User: This 63-residue minibinder is designed against the bacterial ribonuclease VapC. How does it sit on its target?

Target sequence: MFIETSVVIAVLAGEEDAADWSRRIGQASIRITSPLVVLEAAMRLSSKLVVEPLFAEKAIEEFLREAEIEVVPIEIGDAKLAIQAFSNYGKGRGHPAQLNLADCLSYASAKSRGMPLLYKGKDFSHTDLA

Starting design: MDDSKILKIIIAVQIMFIPEMIEQFMSGGENSEDKEKMRKKIEERAKQAEKLMEELEEEEEKR

Predicted structure:
């Protein structure tokens, strides 16, 4: 299962449904994420909680380590899949999914590994990984 | 993984932020409006962690 940025934010920022997301993370047999998720989560948490980005990174890495979530590399094959995702679902492409840069790469990372995507919100719900 | 392990980890990490948020609050400028806004964020953070601890207790009582 690929853990997407929106889920990391939901659990670490303490959104209303954080406990539900924690159960879904724990039920996965394999948990992965990417360096881009770490960056995006650090940027959003540091802004939301008014802390230094490097502190947010430390907290995220502690969570990933303790929850046994592996950070897998972004590879050249992911770029091709991300471009296809942008073509089909990208922001400004006339599709309700409206995937941004990070979404396209998260889609690609899950797709290339044959893994389901764990996400919050509606953007991915309009893709073939829904 | 243990049903409650992820929730315990999330609570611990959420609590890690509180001392850092307090440090930012203490090192901030004299703008009273910004300080009040930050104080409320710190209070909200503590309430969020407390709510999750209550949910953890409920999960453990089911077993």
């Amino acid at each position: 299962m690929f853990i997407e940025t929106s889920v990391v934010i939901a659990v670490l920022a303490g959104e209303e449904d954080a406990a539900d997301w924690s159960r879904r993370i724990g039920q996965a047999s394999i948990r992965i994420t990417s360096p881009l998720v770490v960056l995006e989560a650090a940027m959003r948490l540091s802004s939301k909680l008014v802390v230094e980005p490097l502190f947010a990174e430390k907290a995220i890495e502690e969570f990933l380590r303790e929850a046994e979530i592996e950070v897998v590399p972004i590879e050249i094959g992911d770029a091709k899949l991300a471009i296809q995702a942008f073509s089909n679902y990208g922001k400004g492409r006339g599709h309700p999914a409206q995937l941004n840069l990070a979404d396209c790469l998260s889609y690609a990372s899950a797709k290339s590994r044959g893994m389901p995507l764990l996400y919050k919100g509606k953007d991915f719900s309009h893709t073939d990984l829904a | 993984m243990d049903d409650s392990k992820i929730l315990k980890i999330i609570i611990a990490v959420q609590i890690m932020f509180i001392p850092e948020m307090i440090e930012q609050f203490m090192s901030g400028g004299e703008n009273s409006e910004d300080k009040e806004k930050m104080r409320k964020k710190i209070e909200e953070r503590a309430k969020q962690a407390e709510k999750l601890m209550e949910e953890l207790e409920e999960e453990e009582e089911k077993r």

Expert: All structures and binding outcomes here are computational estimates, and none has been measured. The binder's first helix lays Ile6, Ile9, Ile10, Val13 and Phe17 along a largely nonpolar stretch of the target, from Ile25 and Ala67 past Phe63 to Leu49 and Phe55. Its second helix adds polar contacts, including hydrogen bonds to the target's backbone. This design is our initial baseline.

User: I'm deciding whether to order K37Q. Binder Lys37, in the second helix, has no lasting contact with the target. Does the variant bind better or worse?

Expert: Neither; predicted binding is about the same, so the baseline stands. Glutamine also stays clear of the target, which probably explains why losing the charge matters little.

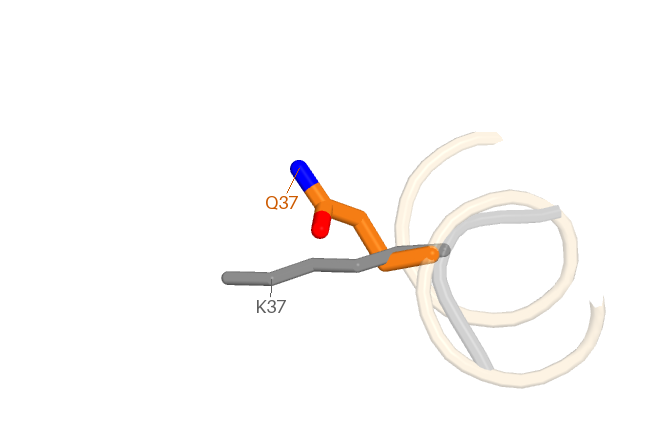
K37Q has no target residue near enough to draw; close-ups show the old side chain in gray, the new in orange and target residues in blue. Only one of the repeated predictions is pictured each time, with dashes for its possible hydrogen bonds; the discussion ignores those that don't recur across predictions.

User: Binder Leu7 rests against target Ala19 and Ser22. Should L7Y go into the affinity-maturation round?

Expert: No; it is predicted to undermine binding. Tyrosine keeps Ala19 but loses Ser22, and binder Leu52 parts from target Ala18 and Ala19. Despite new contacts elsewhere, the ring may fit poorly where both binder helices meet the target.

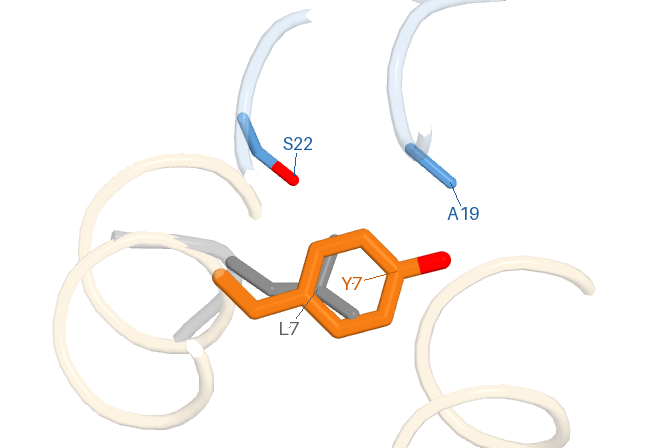
L7Y with target Ala19 and Ser22.

User: How do F17N and E55K together alter recognition? Binder Phe17 nestles among target Leu49, Val51, Phe55, Ala56 and Ala59, while Glu55 only grazes target Ala19.

Expert: Predicted recognition worsens, so neither is kept. The binder shifts, with Asn17 touching target Val51 and hydrogen-bonding to the backbone of Leu49 and Val50, and Lys55 brushing target Glu16. A small polar group probably suits this greasy patch poorly, though the two substitutions cannot be separated.

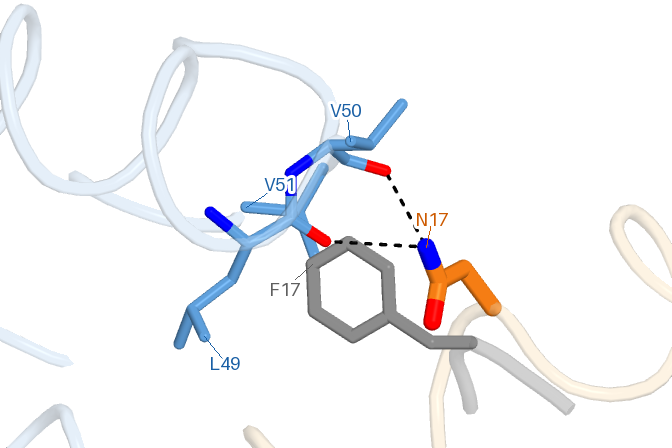
F17N with target Leu49, Val50 and Val51, the old binder superimposed on the new pose.

User: Binder Arg45 hydrogen-bonds to the backbone of target Leu12 and Ala13 and leans on Ala13. Would R45L bind better or worse?

Expert: Better; predicted binding improves, and R45L joins the baseline. Leucine gives up the hydrogen bonds but still touches Ala13. Meanwhile, binder Met1 and Leu7 gain backbone hydrogen bonds to target Gly26 and Ser22, respectively. A nonpolar side chain may be easier to bury here than a charged one.

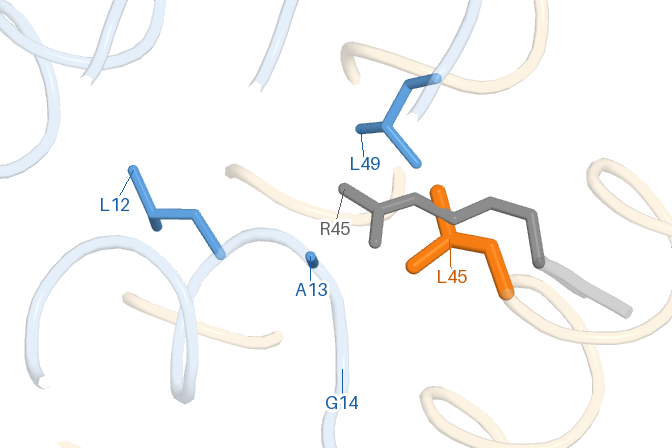
R45L with target Leu12, Ala13, Gly14 and Leu49.

User: Does F17Y belong in the maturation round? Binder Phe17 still occupies the patch around target Leu49, Phe55 and Ala59.

Expert: No; predicted binding falls sharply. The variant cannot be placed reliably on the target, so its contacts are unknown. Tyrosine's added hydroxyl may lack room or a polar partner there.

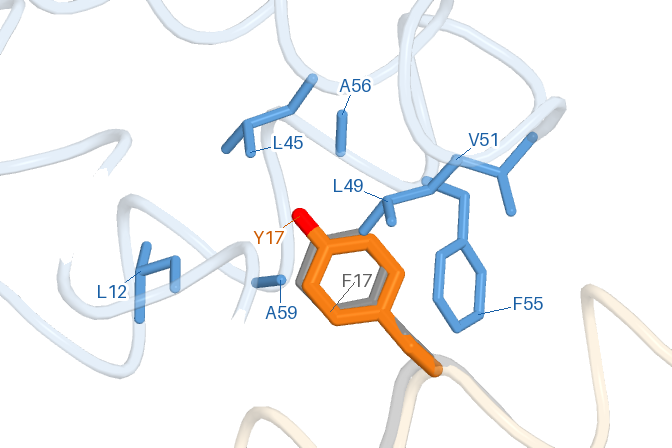
F17Y with target Leu12, Leu45, Leu49, Val51, Phe55, Ala56 and Ala59.

User: Binder Leu7 now hydrogen-bonds through its backbone to target Ser22. What does L7H do to recognition?

Expert: Recognition worsens in the model, so leucine stays. Histidine keeps that bond and adds another to Ser22, while binder Lys51 gains one to the backbone of target Glu16. These gains do not explain the decline, but the tyrosine result also suggests that rings suit this position less well than leucine.

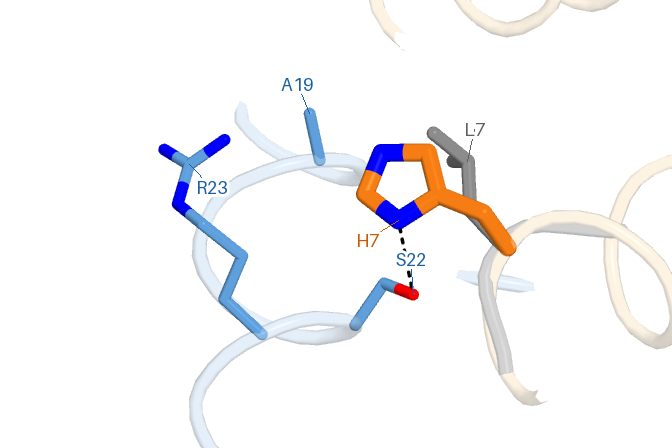
L7H with target Ala19, Ser22 and Arg23.

User: Binder Lys5 skims target Glu66 and Glu68, and Ile6 lies against target Ser22, Ile25 and Ala67. Would K5E with I6W bind better or worse?

Expert: Much worse, by prediction, and both are dropped. Glu5 makes no lasting contact. Trp6 touches target Ile25, Gly26, Arg31 and Ala67, while binder Met1 loses its hold on the last three. Tryptophan may displace Met1, and glutamate may be repelled by the target's acidic residues; either could be responsible.

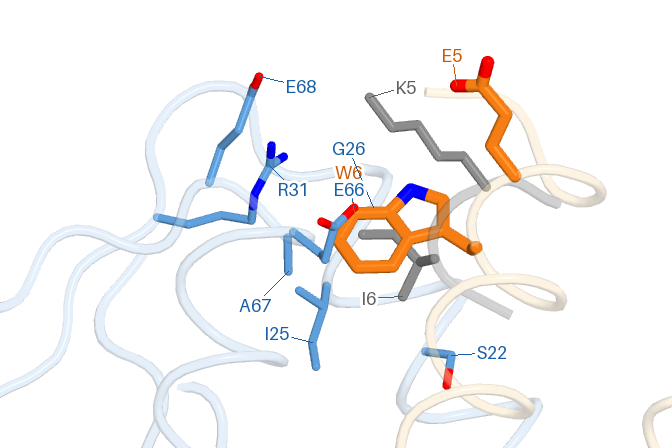
I6W and K5E with target Ser22, Ile25, Gly26, Arg31, Glu66, Ala67 and Glu68.

User: Binder Ile9 meets target Phe63, Glu66 and Ala67. Should I9L go into the round?

Expert: No; it is expected to weaken binding. Leucine touches the same residues, so the contacts offer no explanation. Isoleucine's branch near the backbone may simply fit this surface more closely.

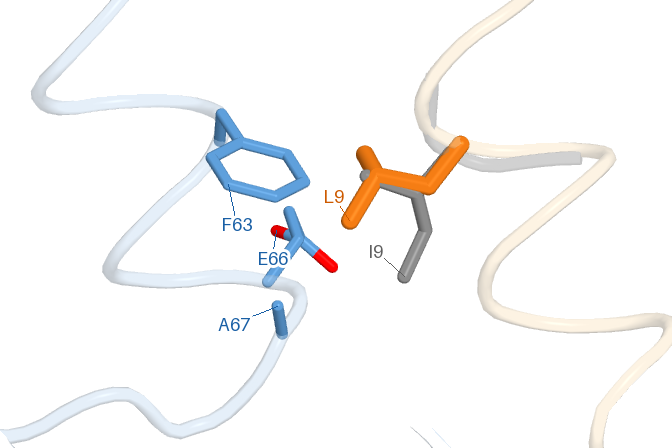
I9L with target Phe63, Glu66 and Ala67.

User: How do Q24L and K41H affect recognition? Binder Gln24 just reaches target Val50, Val51 and Glu52. Lys41 hydrogen-bonds to the backbone of target Lys48 and rests on Val50.

Expert: Predicted recognition worsens, leaving the baseline as it is. Leu24 settles against Val51, but His41 loses the hydrogen bond and only brushes Lys48 and Val50. Either substitution could be fitting poorly beside this part of the target.

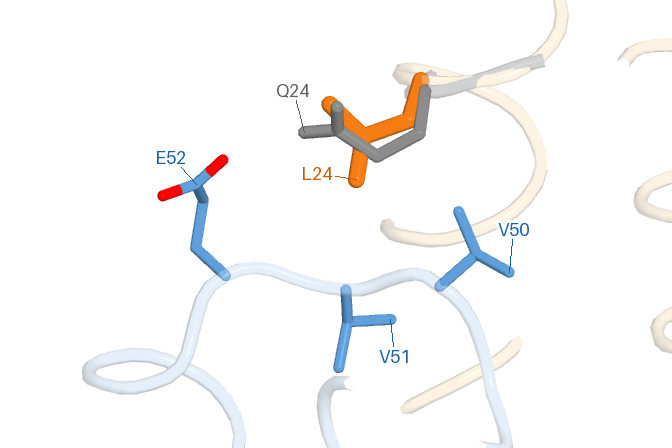
Q24L with target Val50, Val51 and Glu52.

User: I'm considering I9Y, replacing the binder isoleucine beside target Phe63, Glu66 and Ala67. Better or worse?

Expert: Far worse; computed binding drops steeply, and Ile9 stays. Tyrosine lies against Glu66 and hydrogen-bonds to it, but leaves Phe63 and Ala67. Together with I9L, this suggests a site sensitive to shape, where a hydrogen bond cannot replace a close nonpolar fit.

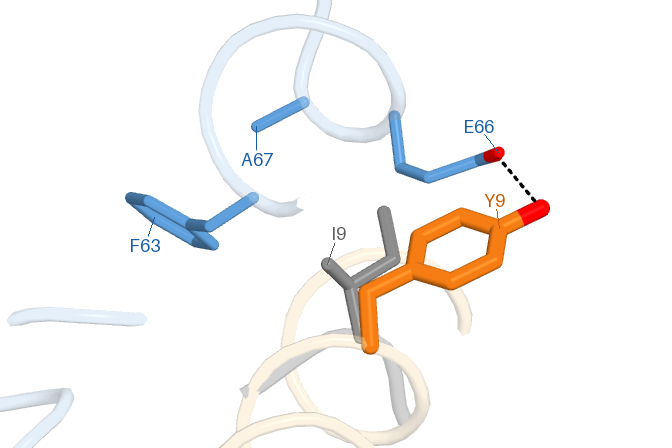
I9Y with target Phe63, Glu66 and Ala67.

User: Binder Leu52, in the second helix, covers target Ala18 and Ala19. Is L52P one for the round?

Expert: No; it is predicted to undermine binding severely. Proline holds no contact with the target, and binder Met1 and Ile6 lose some of theirs. Lacking a backbone amide hydrogen, proline probably distorts the helix as well as removing leucine's contacts.

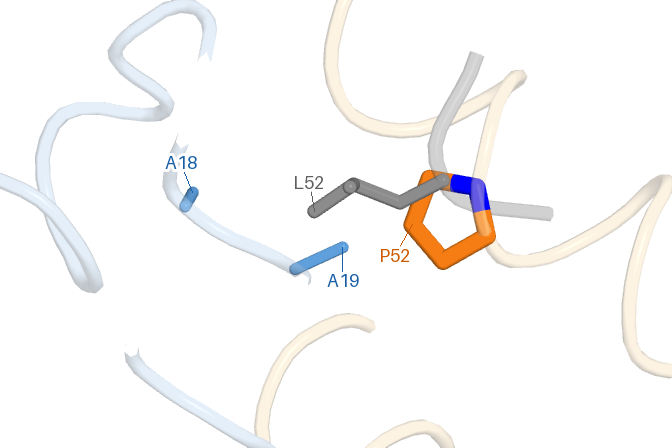
L52P with target Ala18 and Ala19.

User: Binder Ile10 touches target Val11, Ser22 and Phe63, while Pro19, in the first helix, makes no lasting contact. How does I10V with P19E change recognition?

Expert: Predicted recognition improves, and both enter the baseline. Val10 keeps Val11 and Phe63, and Glu19 stays off the target. Binder Phe17 now reaches target Leu45, and binder Glu55 forms a salt bridge with target Arg23, although the Met1 and Leu7 backbone bonds disappear. The smaller valine may let the helix settle, or removing proline may relax it; neither is tested alone.

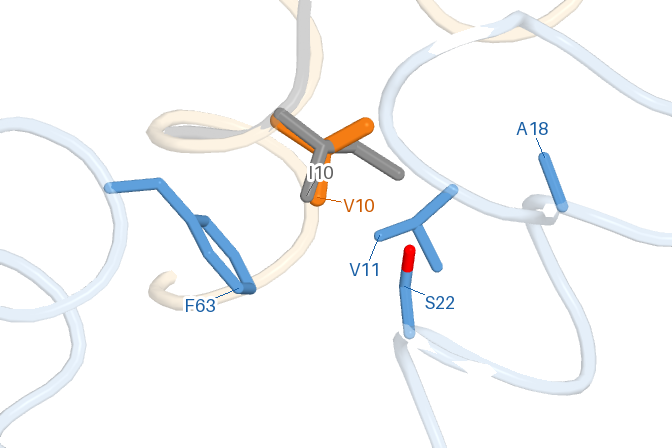
I10V with target Val11, Ala18, Ser22 and Phe63.

User: Binder Phe17 now touches target Leu12, Leu45, Leu49, Val51, Phe55, Ala56 and Ala59. Would F17I bind better or worse?

Expert: Neither; it is predicted to bind about equally, so Phe17 remains. Isoleucine retains only Phe55 and Ala59, but binder Met16 gains target Phe55 and Lys58, perhaps compensating. Given the asparagine and tyrosine variants, nonpolar character seems more important here than a ring.

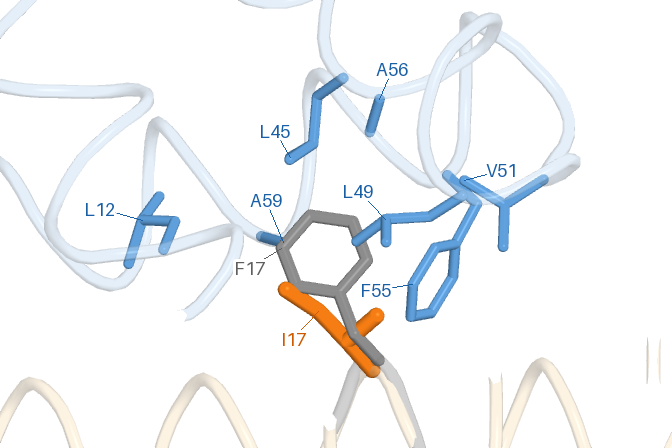
F17I with target Leu12, Leu45, Leu49, Val51, Phe55, Ala56 and Ala59.

User: Binder Lys51 hydrogen-bonds to the backbone of target Glu16. Should the round include K51A?

Expert: It is optional; modelled binding is essentially unaffected, and the baseline keeps lysine. Alanine loses the contact, suggesting that this bond adds little, perhaps because water can replace it.

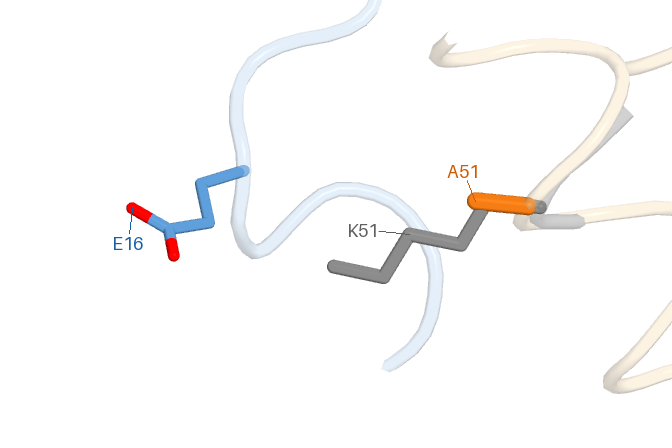
K51A with target Glu16.

User: Binder Ile6 sits against target Ser22, Ile25, Gly26 and Ala67. How does I6M alter recognition?

Expert: Recognition improves in the prediction, and I6M is carried forward. Methionine touches the same residues. Binder Met1 regains its backbone bond to target Gly26 and Glu55 meets target Ala19, while Ile9 loses target Ala67 and Val10 loses target Phe63. A slender, flexible chain may fit here while leaving Met1 room, which tryptophan apparently did not.

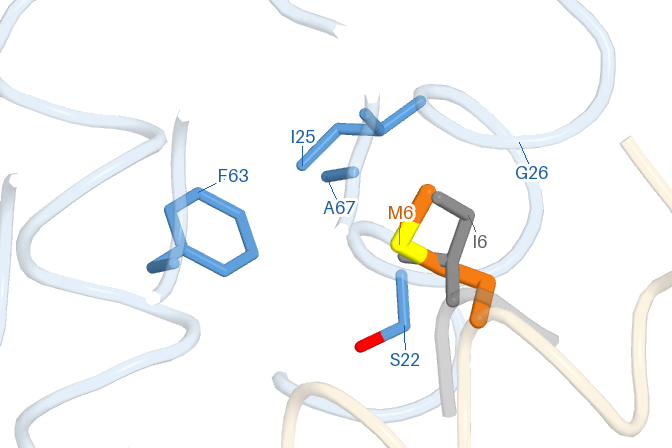
I6M with target Ser22, Ile25, Gly26, Phe63 and Ala67.

User: I'm weighing K41M. Binder Lys41 still bonds to the backbone of target Lys48 and touches Val50. Better or worse?

Expert: Neither; expected binding hardly changes, and lysine stays. Methionine only grazes Lys48, so the hydrogen bond seems dispensable. Its loss alone therefore probably does not explain the result for Q24L with K41H.

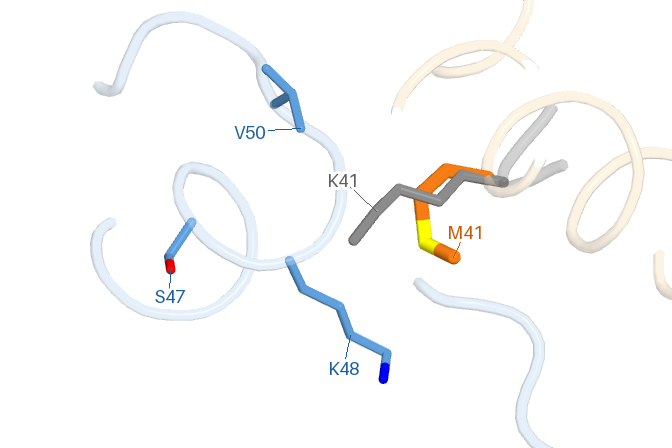
K41M with target Ser47, Lys48 and Val50.

User: Which design comes out best overall?

Expert: The one carrying I6M, I10V, P19E and R45L. It is predicted to bind far better than the starting design, with a confidently modelled interface.

Final design: MDDSKMLKIVIAVQIMFIEEMIEQFMSGGENSEDKEKMRKKIEELAKQAEKLMEELEEEEEKR

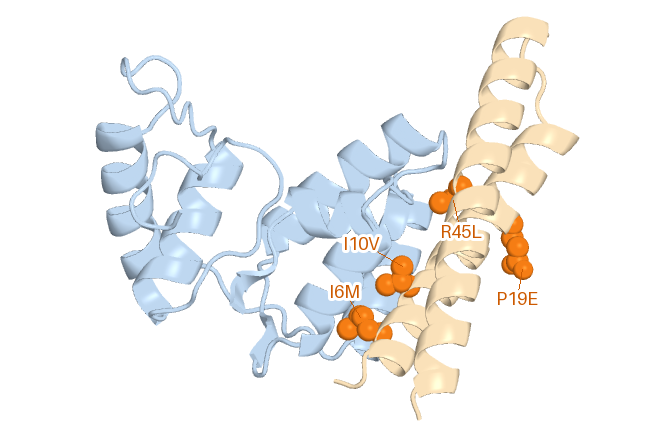
The final complex, with the target in pale blue, the binder in pale orange and side chains that differ from the start as orange spheres.

User: What does this target want from a binder?

Expert: The predictions favor a well-fitted nonpolar face on the binder's first helix: flexible methionine at 6 against target Ile25 and Ala67, leucine at 7, isoleucine at 9 beside target Phe63, and phenylalanine or isoleucine at 17 by target Phe55 and Ala59. Valine at 10 and glutamate at 19 are favored as a pair. Binder Val13 and Gln14 also hold the region around target Leu12, but are never varied.

On the second helix, they favor leucine at 45 over target Ala13 and at 52 over target Ala18 and Ala19, while the lysines at 37, 41 and 51 appear replaceable. They disfavor tyrosine or histidine at 7, leucine or tyrosine at 9, tyrosine at 17 and proline at 52, along with the pairs K5E with I6W, F17N with E55K, and Q24L with K41H. Overall, shape and nonpolar fit appear to matter more than added hydrogen bonds.